# Mutating a minibinder against a DnaB-like helicase domain

The target is a DnaB-like helicase N-terminal domain-containing protein from Bacillaceae.

Target sequence: MTSKLFNQEAEQAVLGAILVEGSLIHECTLLPMHFSPGSHQLIFQAMRGVGGSRQEVDIVSVTTKLGDLLGQVGGLNYLCDLADAVLTTANFTFYEQYILEAFRLRETRKIASNLAENPERFAVHYQDLTRIQEFMQKETRKSKDILVKIYEDMGRETDGLS

Starting binder sequence: NFRRILRRIIRYFEKFIERYERRRRNGHDEELLRMARELHRFAEEILAENDEEEFQRKRRELADRVERFFRELRA

The predicted pose of the binder on its target:
């Protein structure tokens, strides 16, 4: 499986599933920051706002909550597209994990980039990587496998120089 | 399936129409009520559509018109 820094398919599946079955927002462990910046974060924020106010989460309530931001996310047509693509909500947890995988890869890449630019601050960057590892240890077995793969890729890069 | 979402939209406009018919209404409220009735009827037409290509075309048109309705409602 190819590692993804952004998993648009998983994000669309999660958002679509919530539009079809609104109760999933209350079972969802994701935060807006786990989604790609832009449209998906705004949509998920609206879903949380509706859910937090004891309203039923659906395409109508999410559209109303977005208000003037609706155009920025692709309009009601995009929300309809998300919902229309959903065949089943049974794999919801699976897609949540893929979103978290992509998020952790982006954070790891950011830390590695900062280390490459500022190697004198190694202790800070090491602490940040340790925090990512600790978070992954509280996740499913799949999240652990992702961390191992990232670590192996980093090792292969340095070994390729030898 | 989008048809479940479409039924949710139909229910929203049914409740909106019931509410606004019972209110004292100004000209803006009358225009919103007229738009809601048109959208409700169009949504039910779409729900009955059997041709998949026509269904998708009509539901995209509905989405644009509903978005316009919500903008007018906020105005």
């Amino acid at each position: 499986m190819t590692s993804k820094l952004f998993n648009q398919e998983a994000e669309q599946a999660v958002l679509g599933a919530i539009l079809v079955e609104g109760s999933l927002i209350h079972e969802c462990t994701l935060l807006p920051m786990h989604f790609s910046p832009g449209s998906h974060q705004l949509i998920f924020q609206a879903m949380r706002g509706v859910g937090g106010s004891r309203q039923e989460v659906d395409i109508v309530s999410v559209t109303t909550k977005l208000g003037d931001l609706l155009g920025q996310v692709g309009g009601l047509n995009y929300l309809c597209d998300l919902a229309d693509a959903v065949l089943t909500t049974a794999n919801f947890t699976f897609y949540e994990q893929y979103i978290l995988e992509a998020f952790r890869l982006r954070e790891t890449r950011k830390i590695a980039s900062n280390l490459a630019e500022n190697p004198e601050r190694f202790a800070v960057h090491y602490q940040d990587l340790t925090r990512i590892q600790e978070f992954m240890q509280k996740e499913t077995r799949k999240s652990k496998d992702i961390l191992v793969k990232i670590y192996e890729d980093m090792g292969r890069e340095t070994d390729g120089l030898s | 399936n989008f048809r479940r979402i479409l039924r949710r939209i139909i229910r929203y406009f049914e409740k909106f129409i019931e509410r606004y018919e019972r209110r004292r209404r100004n000209g803006h409220d009358e225009e919103l009520l007229r738009m809601a009735r048109e959208l409700h009827r169009f949504a039910e037409e779409i729900l009955a559509e059997n041709d998949e290509e026509e269904f998708q075309r009509k539901r995209r048109e509905l989405a644009d018109r509903v978005e316009r309705f919500f903008r007018e409602l906020r105005a």

All structures and binding outcomes here were predicted by computer, and none was measured.

1. The first round paired E67Q with R74A in the binder's third helix, for a large predicted loss against the starting design. E67 had touched target L70 and hydrogen-bonded to the backbone of target L76, while R74 had rested against target G67 and formed a salt bridge with D68. The variant could not be placed reliably on the target, leaving its contacts unknown. The starting sequence remained the working design.

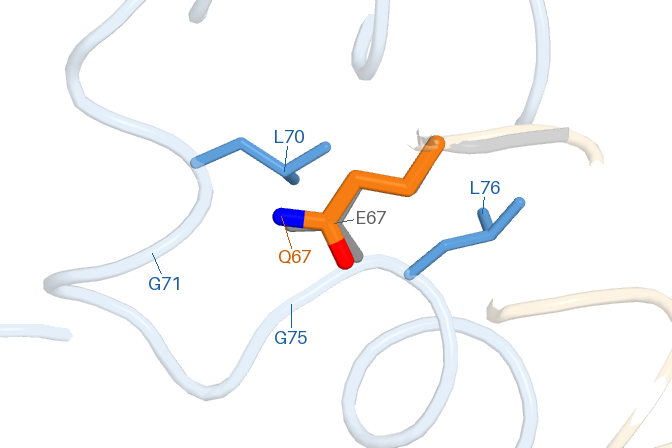
E67Q near target L70, G71, G75 and L76, with the variant overlaid on the earlier pose, the old side chain in gray, the new one in orange and target residues in blue. The close-ups each come from a single predicted structure, whose polar contacts are dashed; the text counts only contacts that most of the models share.

2. E67Q alone was also expected to reduce affinity sharply, so the previous loss did not require R74A. Again, no dependable binding position emerged. Glutamine keeps glutamate's size and can still form hydrogen bonds, which suggests that the negative charge mattered in this sequence, although the old contacts with target L70 and L76 did not show why.

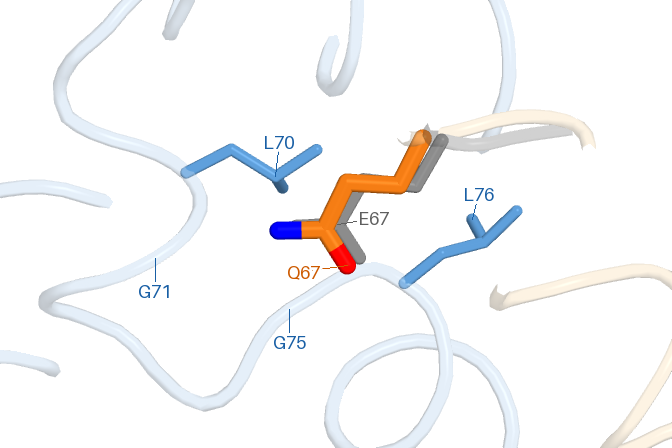
E67Q beside target L70, G71, G75 and L76.

3. F2I in the first helix and A63Q in the third were together expected to give a weaker binder. F2 had lain against target C80, and A63 against target L76 and N77. Glutamine may have crowded a space suited to alanine, or isoleucine may have replaced the ring poorly, but the new pose was too uncertain to tell.

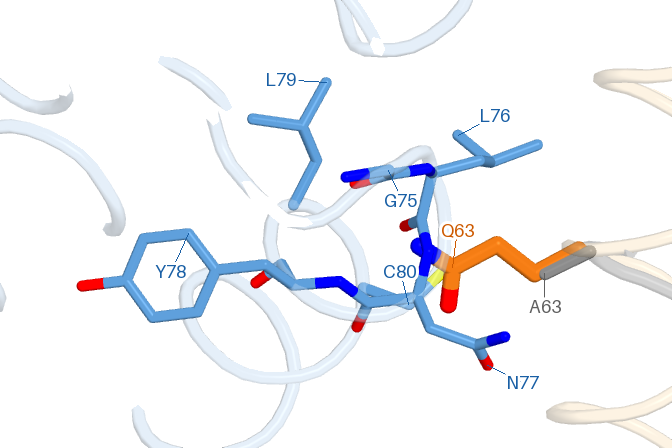
A63Q, overlaid on the earlier pose, beside target residues G75 through C80.

4. The combination of F2Y and R74T was predicted to be strongly deleterious. It added a hydroxyl to the ring that had touched target C80 and removed the positive charge that had paired with target D68. With no trustworthy model of the complex, neither mutation could be singled out.

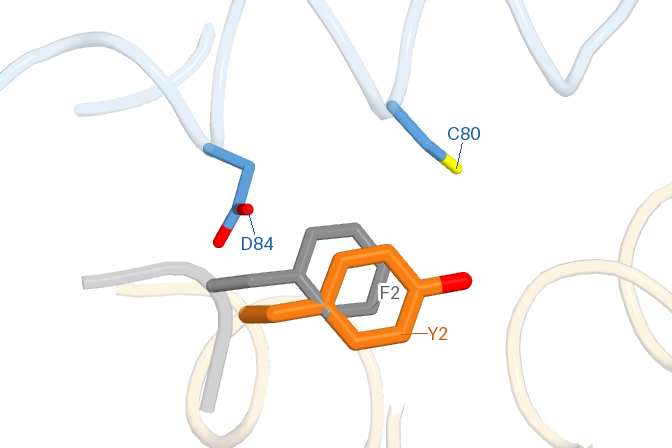
F2Y with target C80 and D84.

5. R8Q, in the first helix, brought a large predicted gain. Arginine had contacted target V60 and formed a salt bridge with D58. Glutamine stayed against D58 and hydrogen-bonded to the backbone of target L19 and I59, a role that suits an amide able to both donate and accept hydrogen bonds. Binder I5 also gained contacts with target L19 and V20, and binder R11 formed a salt bridge with target E56, suggesting that the shorter side chain let the helix settle more snugly. This became the working design.

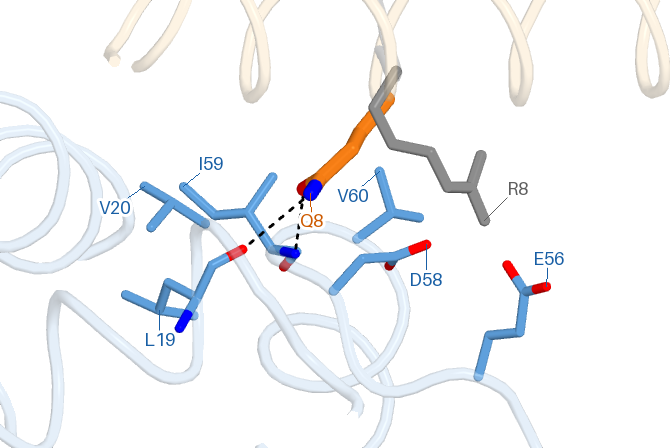
R8Q among target L19, V20, E56, D58, I59 and V60.

6. R59I, in the third helix, was expected to hurt badly. Arginine had lain along target C80 and D84 and made salt bridges with D81 and D84. The variant had no reliable pose, but a short, nonpolar side chain probably left this acidic patch without a suitable partner.

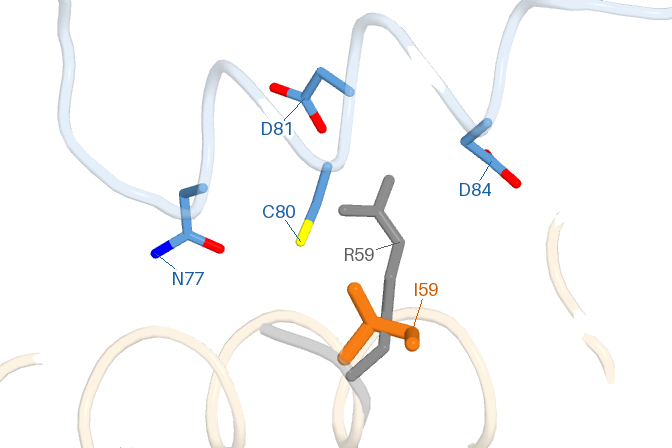
R59I, overlaid on the earlier pose, near target N77, C80, D81 and D84.

7. Enlarging a third-helix ring with F70W was expected to reduce affinity. Tryptophan kept the contact with target T63 and reached L76, while binder R74 lost touch with target G67. The bigger ring may have disturbed this end of the helix enough to outweigh its added contact.

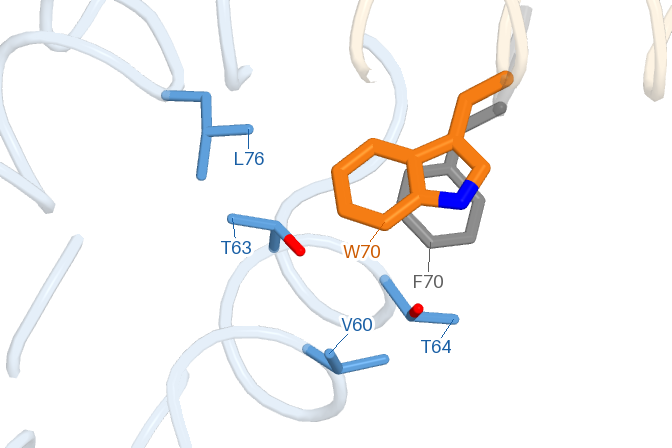
F70W beside target V60, T63, T64 and L76.

8. A63G produced a large predicted loss. Alanine had nestled against target L76 and N77, which glycine hardly reached. Binder R60 and R74 picked up contacts, but F2 lost target D84 and I5 lost target L19 and V20. The alanine methyl probably helped seat the binder, and glycine's flexibility may also have weakened the helix.

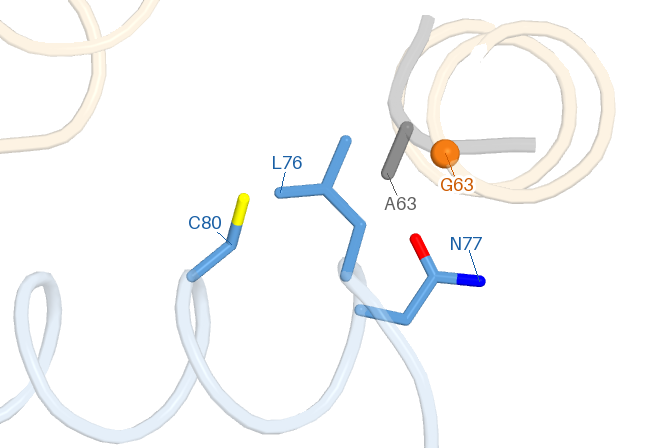
A63G facing target L76, N77 and C80.

9. Two first-helix mutations, I9L and R11H, were jointly predicted to be deleterious. Leucine met target I59, where isoleucine had only grazed I59 and V60. However, histidine made no consistent contact in place of the salt bridge to target E56, and binder I5 lost target V20. Those losses may have outweighed any benefit at position 9.

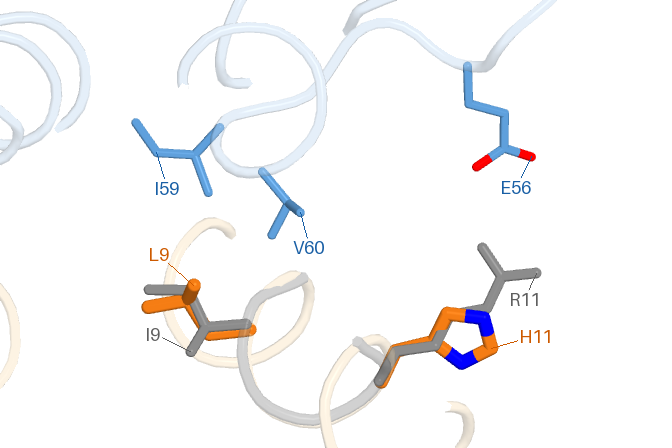
I9L and R11H with target E56, I59 and V60.

10. With R4Y and R74E, the design was expected to be a weaker binder. In the first helix, tyrosine kept arginine's contact with target V20 but lost the hydrogen bond to its backbone. Glutamate at 74 no longer engaged target G67 or D68, plausibly because D68 repelled it. Either mutation could have been responsible.

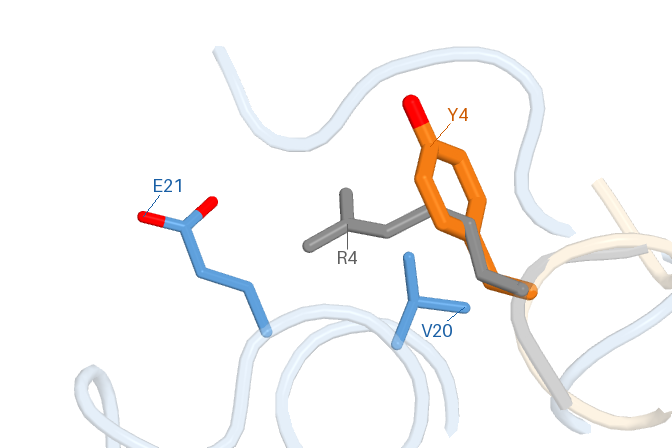
R4Y next to target V20 and E21.

11. Pairing I9F with A63G was expected to reduce affinity greatly. Phenylalanine made fuller contact with target I59 and V60 and extended to L76. Yet binder F2 and I5 lost the same contacts as in round 8. Since A63G alone had brought a large predicted loss, this round said little about the value of F9.

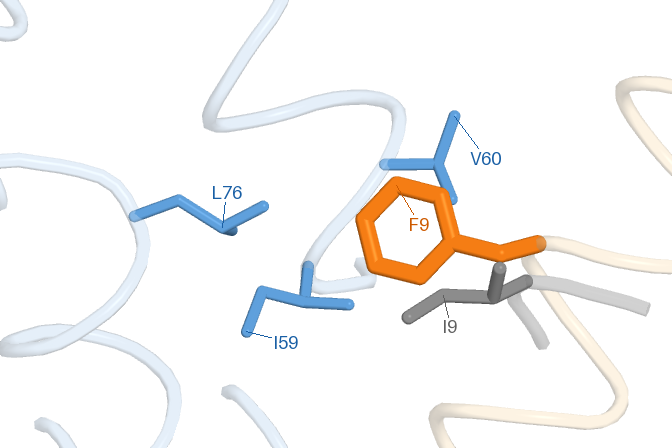
I9F among target I59, V60 and L76.

12. Q8N and F70L together were expected to make a much weaker binder. Asparagine still touched target D58 but lacked the backbone hydrogen bonds to L19 and I59, and the contacts that binder I5 and R11 had gained in round 5 disappeared. Leucine remained against target T63. This pattern suggests that asparagine, one carbon shorter than glutamine, could not reach far enough, though F70L may have contributed.

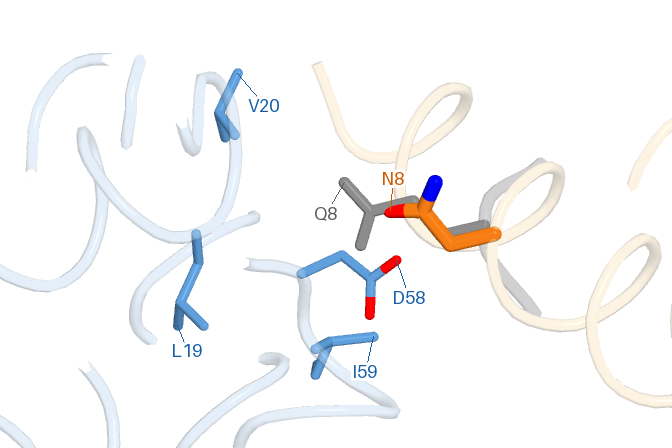
Q8N near target L19, V20, D58 and I59.

13. R4V was predicted to be beneficial. Valine stayed against target V20 while giving up arginine's hydrogen bond to that residue's backbone. No new contact explained the result, but a compact hydrophobic side chain may suit a neighboring valine better than a long, charged one does. R4V joined R8Q in the working design.

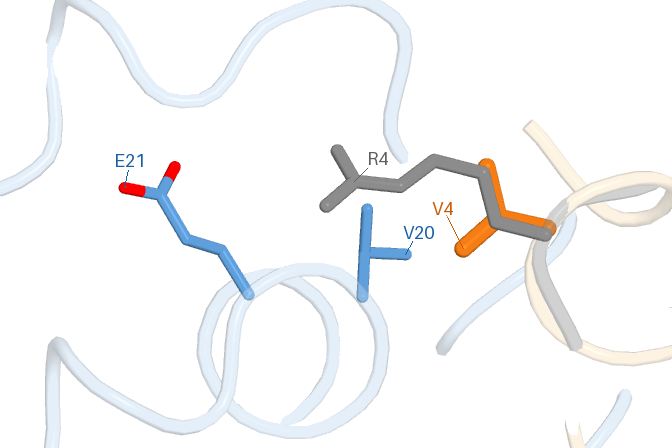
R4V next to target V20 and E21.

14. A63H was predicted to be strongly deleterious. Histidine touched target C80 as well as L76 and N77, and some contacts appeared elsewhere. However, binder D64 lost its hydrogen bond to target N77, and binder I5 lost target L19. Taken with the glycine result, this suggests a close fit at position 63, with room for a methyl group and little more.

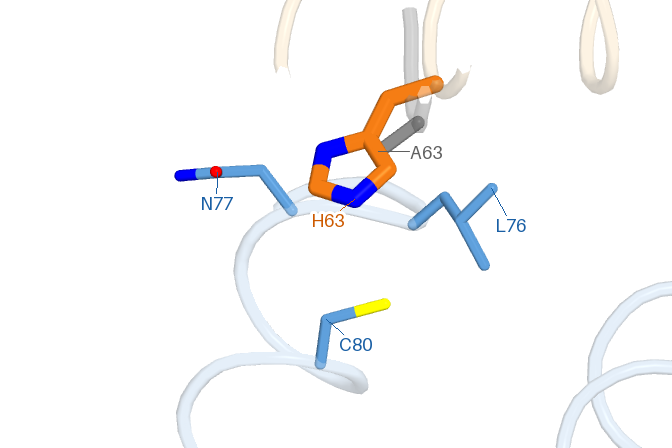
A63H facing target L76, N77 and C80.

15. I9F combined with E67Q was expected to enhance affinity. Where isoleucine had made only glancing contact, phenylalanine lay against target I59, V60, L76 and C80. Q67 kept the contact with target L70 and the backbone hydrogen bond to L76, and now also leaned against L76, while binder F70 lost target T64. Filling the hydrophobic patch is a plausible explanation, but neither mutation was tried alone in this background. Given round 2, either F9 outweighed a cost from Q67, or the effect of Q67 depended on the surrounding sequence. Both entered the working design.

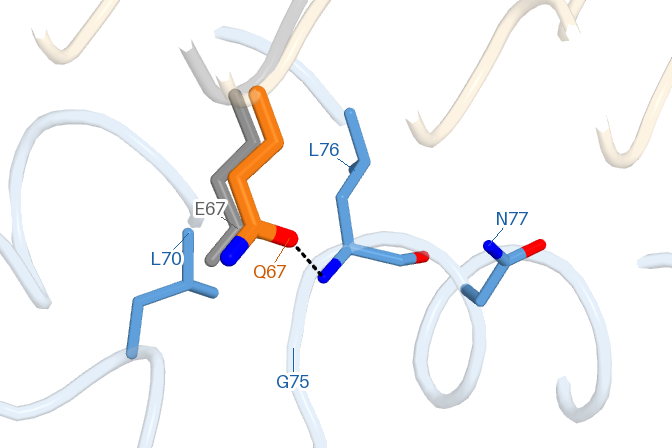
E67Q beside target L70, G75, L76 and N77.

16. F2L with R74M was predicted to be neutral. Leucine preserved the contacts with target C80 and D84, while methionine left target G67 and D68 for T64. Among other shifts, binder N1 gained a backbone hydrogen bond with target A83, and binder R60 lost its salt bridge with target D81. These changes may have balanced out, and neither mutation was kept.

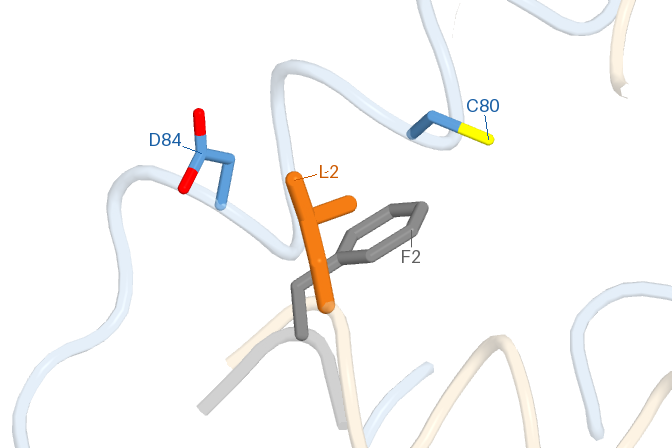
F2L with target C80 and D84.

The best design overall came from round 15 and carried R4V, R8Q, I9F and E67Q. Its interface was modelled with confidence, and it was expected to be a much stronger binder than the starting design.

Final binder sequence: NFRVILRQFIRYFEKFIERYERRRRNGHDEELLRMARELHRFAEEILAENDEEEFQRKRRELADRVQRFFRELRA

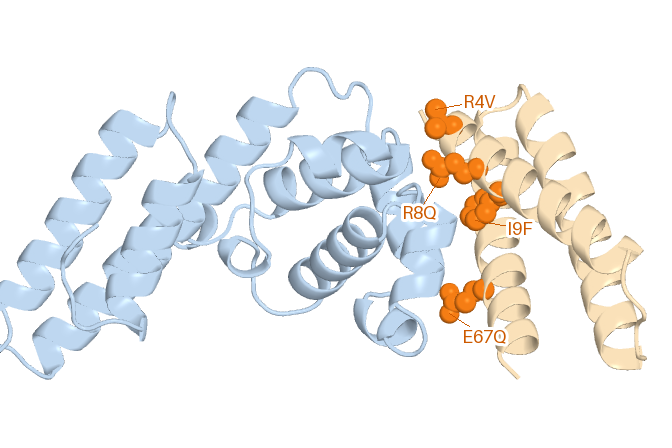
The final complex, with the target in pale blue, the binder in pale orange and the side chains changed by R4V, R8Q, I9F and E67Q as orange spheres.

The predictions favor a binder that covers this target's hydrophobic surface with two helices and hydrogen-bonds to its exposed backbone. On the first helix, the clearest preference is glutamine at position 8, long enough to reach the backbone of target L19 and I59. Around it, the favored design has a compact hydrophobic residue at 4 against target V20, isoleucine at 5 against L19 and I59, and aromatic rings at 9 and 12 near V60. Position 2 covers target C80 and D84, apparently with either phenylalanine or leucine.

On the third helix, the predictions favor arginine at 59 for target D81 and D84, alanine at 63 against L76 and N77, and phenylalanine at 70 against T63. Binder D64 and Q67 supply hydrogen bonds to target N77 and the L76 backbone, although Q67 was favored only alongside V4, Q8 and F9. The salt bridge from binder R74 appears replaceable, at least in one combination. The models argue against glycine or a bulky residue at 63, a hydrophobic replacement at 59, tryptophan at 70, and arginine or probably asparagine at 8. Fit appears to matter more than size, since larger side chains at 63 and 70 reached more of the target and still brought predicted losses.